Side-chain changes in a minibinder for a Mesorhizobium nitroreductase domain-containing protein

The target is a nitroreductase domain-containing protein from an unclassified Mesorhizobium, possibly a single domain of it.

Target sequence: MHAVQIIYQMSNSDHAARAYLPTRHAAALLGASSQAAELNREQVNGVLGTALGCTLRLVADLSKIDAGYVNGESLAWRDAGVVCATLSFVAEWLGLRSNVLGFSGNAYLPLIGFPTNRFMAVGAVQISSSG

Starting binder sequence: NDLQELILAVLMDGALGGDGMLEIVEELLDEFPDSDDKEFLRFLRRAVGALRIVRRWRRARRRFRRHFLRRHRRRRRRRRR

Folding the sequences together gives this model.
Amino acid sequence: MHAVQIIYQMSNSDHAARAYLPTRHAAALLGASSQAAELNREQVNGVLGTALGCTLRLVADLSKIDAGYVNGESLAWRDAGVVCATLSFVAEWLGLRSNVLGFSGNAYLPLIGFPTNRFMAVGAVQISSSG
Amino acid sequence: NDLQELILAVLMDGALGGDGMLEIVEELLDEFPDSDDKEFLRFLRRAVGALRIVRRWRRARRRFRRHFLRRHRRRRRRRRR
């Protein structure tokens, strides 16, 4: 699963968006944007009635997914579905609450420095401890 | 916050198909099998369980997908032209 990345936004933090780096098992700070954090809070609250927890946003790098297939966007959406399902499974196994979010993520990407001519929002999951 | 970061790493590594967090969590369990922090040990055991199941499913899916695609790769591309 090389094309889909996870960017996450904590509800109680410094407004920083972070990218998960699988090879390092660590997060990279993407920078603080109050605009991105506020949009995230508004979108999550609009769906769930609360914005508590951590929003995991799935982002496809289209430059990485055109190998081997004519329609890389379709592959990205299918891979994103697998990622969402796996996040939900692991969260439930760990005793956490998960909610798959249906809003568009494309408005969020430019606010954290991800140009939409290369990156595509392909899903989001809210993780919380007891909700 | 260290526990929160570990929880997030387990979630995201599991979902992205890596094996690195499973190795780390297994090593932590091997180093501290009798830790007094029982909630931490329970989390580690749950994380190992979840990550092993996800790894098994991903490996099975990859073997099937690789086998199927190897048999039909050229014909599928030609038919889509």
């Amino acid at each position: 699963m090389h094309a889909v990345q996870i960017i996450y936004q904590m509800s109680n933090s410094d407004h920083a968006a972070r990218a998960y780096l699988p090879t390092r098992h660590a997060a990279a700070l993407l920078g603080a944007s109050s605009q991105a954090a506020e949009l995230n809070r508004e979108q999550v609250n609009g769906v769930l009635g609360t914005a508590l927890g951590c929003t995991l946003r799935l982002v496809a790098d289209l430059s990485k997914i055109d190998a081997g297939y004519v329609n890389g966007e379709s592959l990205a959406w299918r891979d994103a579905g697998v990622v969402c399902a796996t996040l939900s499974f692991v969260a439930e196994w760990l005793g956490l609450r998960s909610n798959v979010l249906g809003f568009s993520g494309n408005a969020y990407l430019p606010l954290i420095g991800f140009p939409t001519n290369r990156f595509m929002a392909v899903g989001a999951v809210q993780i919380s401890s007891s909700g | 916050n260290d526990l929160q970061e570990l929880i997030l790493a387990v979630l995201m590594d599991g979902a992205l198909g890596g094996d690195g967090m499973l190795e780390i969590v297994e090593e932590l369990l091997d180093e501290f099998p009798d830790s007094d922090d029982k909630e931490f040990l329970r989390f580690l055991r749950r994380a190992v369980g979840a990550l092993r199941i996800v790894r098994r499913w991903r490996r099975a899916r990859r073997r099937f997908r690789r086998h199927f695609l190897r048999r039909h790769r050229r014909r599928r591309r030609r038919r889509r032209r």

Every structure and binding outcome here comes from computation, and none is measured.

The first round tries Lys38Glu on the starting binder, which serves as the template until a variant improves on it. Following Lys38Glu, the binder is predicted to bind more weakly. Position 38 lies in the binder's third helix, and neither side chain makes a steady contact with the target, so the contacts do not explain the loss. Reversing a charge could disturb the binder's own electrostatics. Lysine stays.

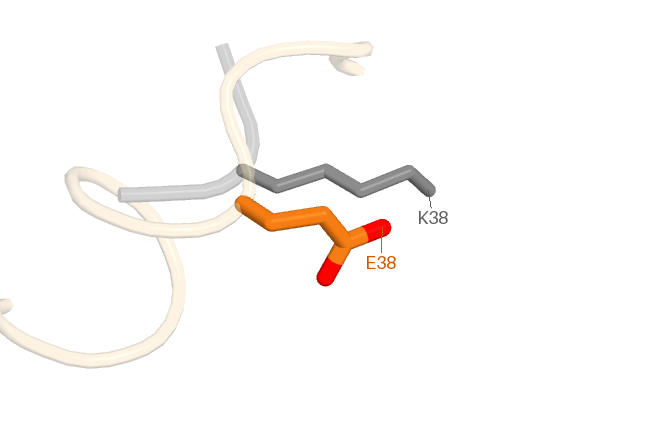
Lys38Glu, with no target residue near enough to draw; close-ups show the old side chain in gray, the new one in orange and target residues in blue. Here and below, any dashes link polar atoms that lie close in one sampled model; the text counts only contacts that most of the models share.

Round two makes Met12Val in the binder's first helix, and predicted binding is diminished. Methionine packs against the target's Ile6, Tyr8, Tyr20 and Leu56, a strand surface of aliphatic and aromatic side chains. Valine reaches the same residues, but the binder's Leu16 loses its contact with target Tyr20. The smaller side chain probably fills this hydrophobic site less completely, and the change is dropped.

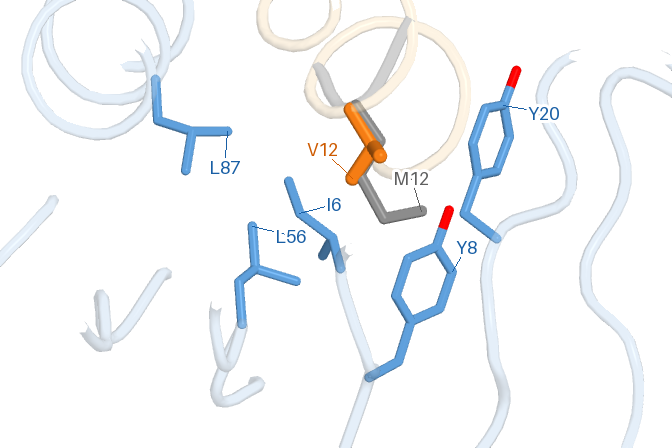
Met12Val among target Ile6, Tyr8, Tyr20, Leu56 and Leu87.

In round three, Ala9Thr/Phe68Tyr seems to diminish affinity sharply in the prediction. Ala9 in the first helix only grazes target Tyr20, whereas threonine packs against both Tyr20 and His25, and the binder's Leu8 gains a contact with target Met10. Position 68 in the third helix has no steady partner before or after. The added contacts do not account for the decline, which cannot be assigned to either change alone. Both are discarded.

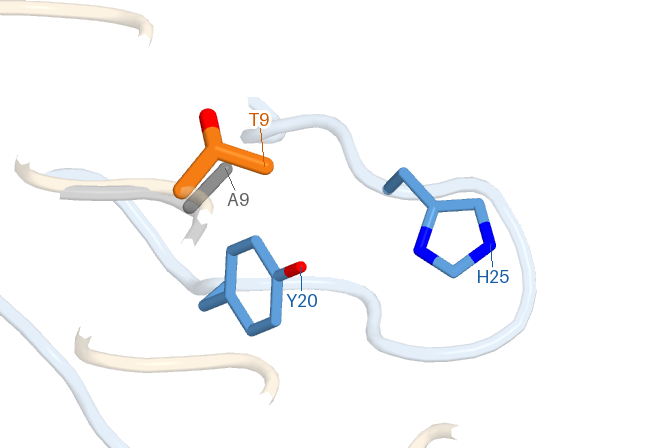
Ala9Thr beside target Tyr20 and His25.

Round four places Arg46Glu within the binding region of the third helix, and this strongly disfavors predicted binding. In the template, Arg46 takes part in a backbone hydrogen bond with target Trp93, near the end of a target helix. The glutamate variant cannot be placed on the target with confidence, so its contacts are unknown. The C-terminal end of a helix tends to suit positive charge, which may be why an acid fares badly. Arginine is kept.

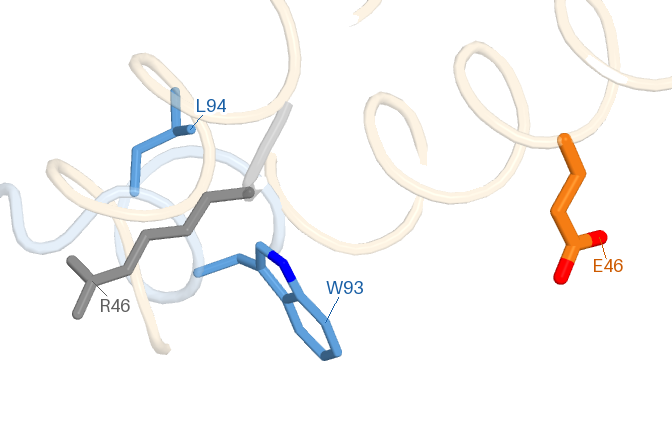
Arg46Glu near target Trp93 and Leu94, with the variant laid onto the template's pose.

Round five tries Met12Tyr/Leu16Ile, a large predicted regression from the template. Both positions face the target's strands from the first helix: Met12 occupies its hydrophobic site, and Leu16 rests on target Ile6 and Tyr20. No reliable bound arrangement emerges for the variant. A rigid tyrosine ring may be too bulky for the site, or isoleucine may have the wrong shape to replace leucine. The pair does not separate these possibilities and is set aside.

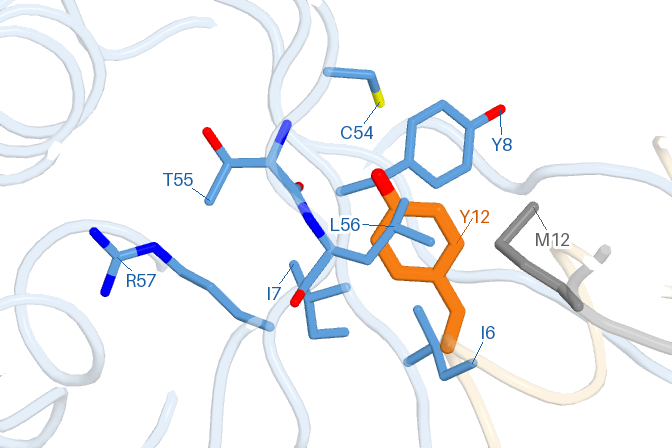
Met12Tyr overlaid on the template's pose, near target Ile6, Tyr8, Cys54 and Leu56.

With Leu8Gln/Arg61Leu in place in round six, computed binding falls steeply. The binder's Leu8, in the first helix, packs on target Tyr8 and Cys54, while Arg61 in the third helix just brushes target Val82. The variant's position on the target is uncertain. Burying glutamine's polar amide in place of leucine would be costly and is a plausible cause, though losing the arginine may also matter. Neither change is kept.

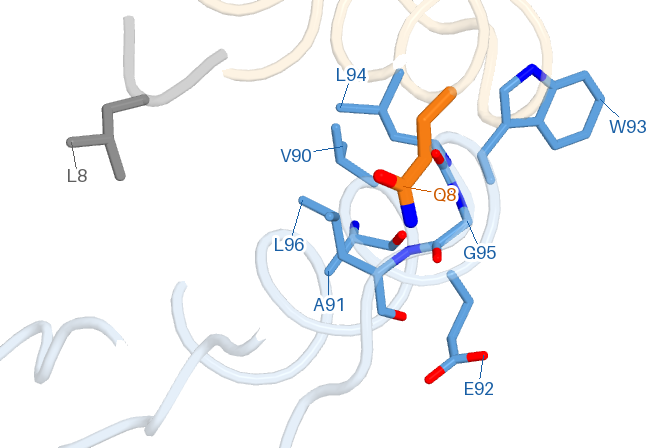
Leu8Gln on the template's pose, with target residues Val90 through Leu96.

Round seven turns to the third helix with Ile53Val/Val54Thr, after which the binder is expected to bind much more weakly. The binder's Ile53 lies against target Phe89 and Trp93, and its Val54 against Thr86 and Phe89, all along one helix face. The model cannot settle on a complex for the variant. One change trims a hydrophobic side chain and the other swaps a methyl group for a hydroxyl, so together they probably cover this aromatic surface less well. The template stands.

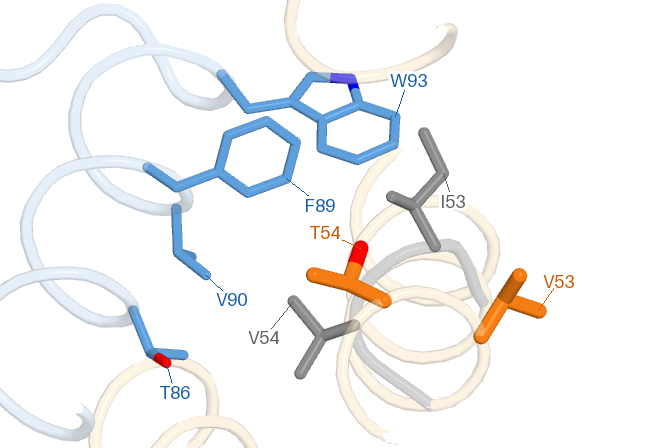
Ile53Val/Val54Thr with target Thr86, Phe89, Val90 and Trp93.

Round eight gives the mutant Leu16Ala/Leu69Ala, and predicted target binding is greatly diminished. The binder's Leu16 packs on target Ile6 and Tyr20, whereas its Leu69, far along the third helix, only skims target Tyr69 in a loop. Again there is no dependable bound structure. Alanine removes most of each side chain, and Leu16 has more packing to lose, making it the likelier source of the damage, though it is not tested alone. Both leucines stay.

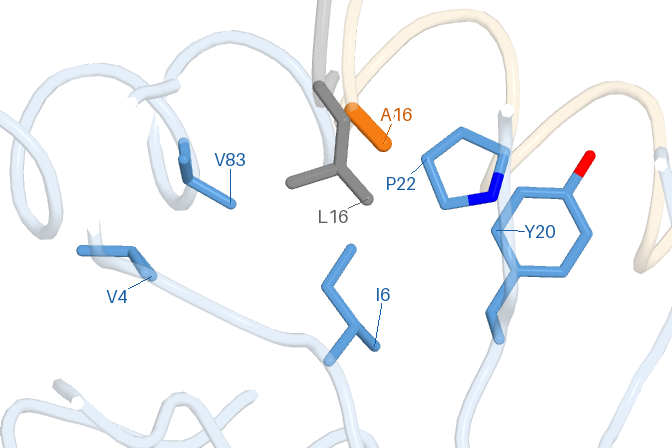
Leu16Ala with target Val4, Ile6, Tyr20, Pro22 and Val83.

In round nine, Leu11Ile/Trp57Met seems to enhance predicted affinity. Leu11 in the first helix packs on target Val90, Ala91, Leu94 and Ile127. Isoleucine keeps the helical partners and trades Ile127 for Leu87, while the binder's Leu8 picks up target Met10. In the third helix, Trp57 packs on target Phe89, but methionine finds no steady partner. Isoleucine may fit the target's aliphatic helix face better, or removing the large indole may let the binder settle. Credit belongs to the pair, and this variant becomes the template.

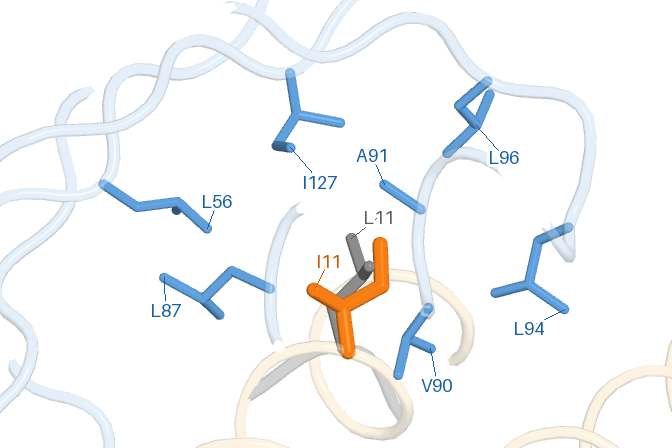
Leu11Ile among target Leu56, Leu87, Val90, Ala91, Leu94, Leu96 and Ile127.

Round ten introduces Ile53Lys/Val54Ile, which heavily disfavors binding in the model. Isoleucine at binder position 54 retains target Thr86 and Phe89 and adds Val90. Lysine at 53, however, makes only glancing contact with target Phe89 and Trp93, where isoleucine packed against both. A flexible, charged side chain probably covers these rings poorly, although crowding at 54 cannot be excluded. The pair is rejected.

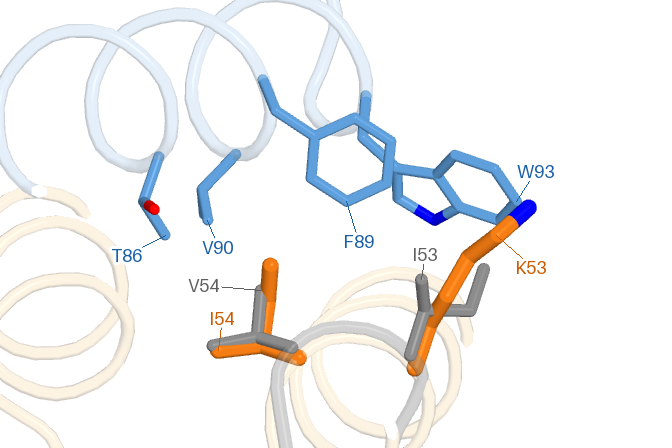
Ile53Lys/Val54Ile facing target Thr86, Phe89, Val90 and Trp93.

Round eleven, Leu16Ile/Ala47Tyr, is predicted to fall far short of the template. Here Leu16 packs on target Ile6, Tyr20 and Pro22, and Ala47 in the third helix lightly touches target Leu94. The variant has no trustworthy placement. Tyrosine may need more room than the alanine's position offers. Leu16Ile has now appeared in two poor variants, which raises suspicion, but each time beside a new tyrosine that could explain the result. Neither change goes forward.

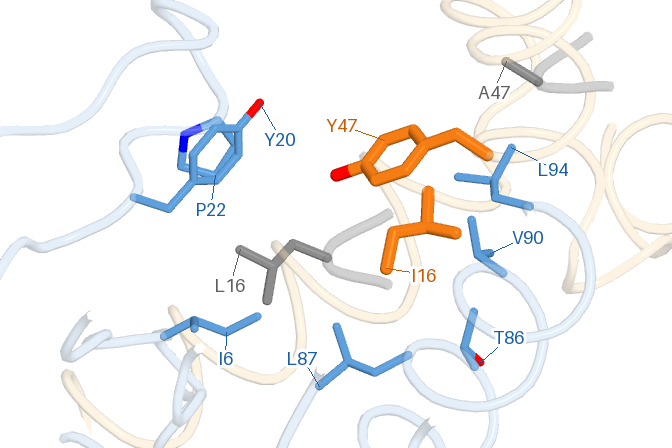
Leu16Ile/Ala47Tyr laid onto the template's pose, with target Ile6, Tyr20, Pro22, Thr86, Leu87, Val90 and Leu94.

With Arg73Leu in place in round twelve, predicted binding stays about level. Arg73, late in the third helix, hydrogen bonds to and packs on target Tyr69, while leucine has no steady contact. The binder's Arg65 also loses its salt bridge to target Asp79, and its Leu69 leaves target Tyr69, but its Glu5 gains a hydrogen bond to target Tyr8. Either these peripheral contacts contribute little or the new bond offsets them. With no gain, the template keeps arginine.

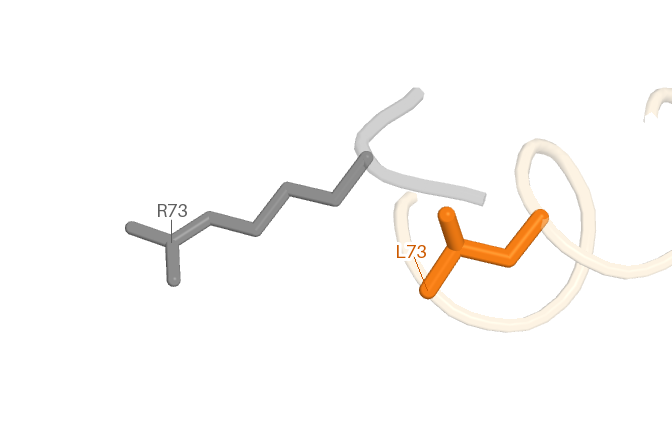
Arg73Leu, with the old binder laid onto the new pose and no target residue close enough to draw.

Round thirteen makes Met12Ile, and the binder is now predicted to bind more strongly. Isoleucine packs on target Ile6, Tyr8, Tyr20 and Leu56, just as methionine does. Elsewhere the binder's Leu8 loses target Met10, Leu16 loses Pro22, and Ile53 loses Trp93, so the contacts alone do not explain the gain. Isoleucine is less flexible than methionine and one carbon larger than valine, which did worse on the earlier template. It may fill the site well while giving up less freedom on binding. The change joins the template.

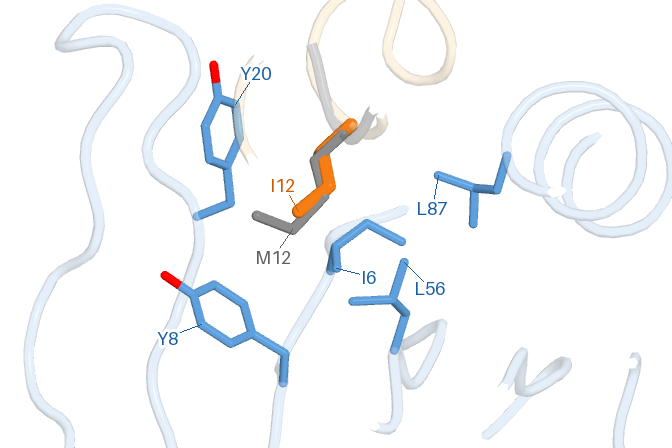
Met12Ile among target Ile6, Tyr8, Tyr20, Leu56 and Leu87.

Round fourteen tests the mutant Met21Phe/Phe64Trp, and computed binding is diminished. Position 21 in the second helix packs on target His25 with either side chain. In the third helix, Phe64 has no steady partner and tryptophan barely reaches target Arg78. The binder's Val10 gains target Leu94 and its Leu16 gains Pro22 and Val83, but Arg73 and Arg76 lose hydrogen bonds to target Tyr69 and the Gly68 backbone. The larger rings may shift the binder unfavorably, though these mixed contacts give no clear cause. Both changes are dropped.

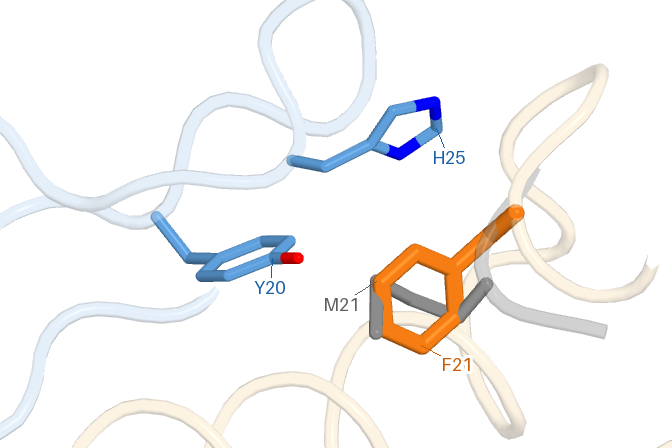
Met21Phe beside target Tyr20 and His25.

In round fifteen, Val54Ala appears to lower predicted affinity. Valine packs on target Thr86 and Phe89, whereas alanine only grazes Thr86 and Val90. The binder's Leu16, Ile53 and Met57 gain contacts with target Val83, Trp93 and Thr86 respectively, while its Ile24 loses His25. This single change suggests that valine's hydrophobic bulk matters here and that rearranging the neighbors does not replace it. Valine remains.

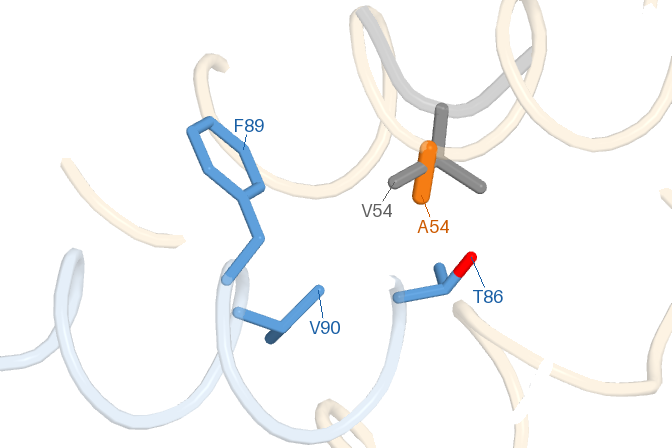
Val54Ala with target Thr86, Phe89 and Val90.

Round sixteen combines Ala50Gly/Arg61Leu in the third helix, and this strongly disfavors predicted binding. Ala50 packs on target Trp93, while glycine scarcely meets Trp93 or Phe89 and also tends to loosen helices. In this template Arg61 forms a salt bridge with target Asp79 and packs on Val82, and leucine does neither. The binder's Arg73 also loses its hydrogen bond to target Tyr69, and Arg76 its packing on Val70. Either change could be responsible, and neither is kept.

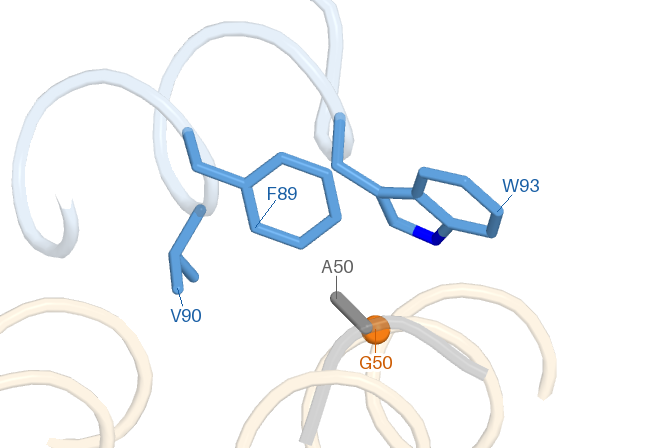
Ala50Gly near target Phe89, Val90 and Trp93.

The best design is the template from round thirteen, carrying Leu11Ile/Met12Ile/Trp57Met. It is predicted to bind far better than the starting binder, and its interface is modelled with confidence.

Final binder sequence: NDLQELILAVIIDGALGGDGMLEIVEELLDEFPDSDDKEFLRFLRRAVGALRIVRRMRRARRRFRRHFLRRHRRRRRRRRR

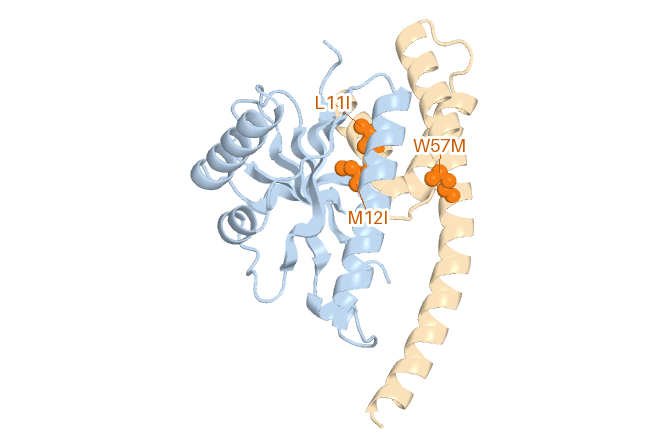
The whole final complex, with the target pale blue, the binder pale orange and side chains that differ from the start as orange spheres.

For this target, the predictions favor closely fitted aliphatic side chains on the binder's first helix. Isoleucine is the best residue tried at position 12, against the target's strands, and isoleucine at 11, adopted together with Met57, sits against target Leu87, Val90, Ala91 and Leu94. Leucines at 8 and 16 appear worth keeping, although that evidence comes from paired changes. On the third helix, the predictions favor nonpolar Ala50, Ile53 and Val54 along target Thr86, Phe89 and Trp93, with arginine at 46 near that helix's end and probably at 61 opposite target Asp79. Arg73 seems replaceable.

The predictions argue against shrinking binder positions 12 or 54 and against glutamate at 46 or 38. Less directly, they disfavor polar or charged groups in the hydrophobic core and larger aromatic rings at close-packed positions. Throughout, the fit of the central side chains appears to matter more than how many target residues the binder touches.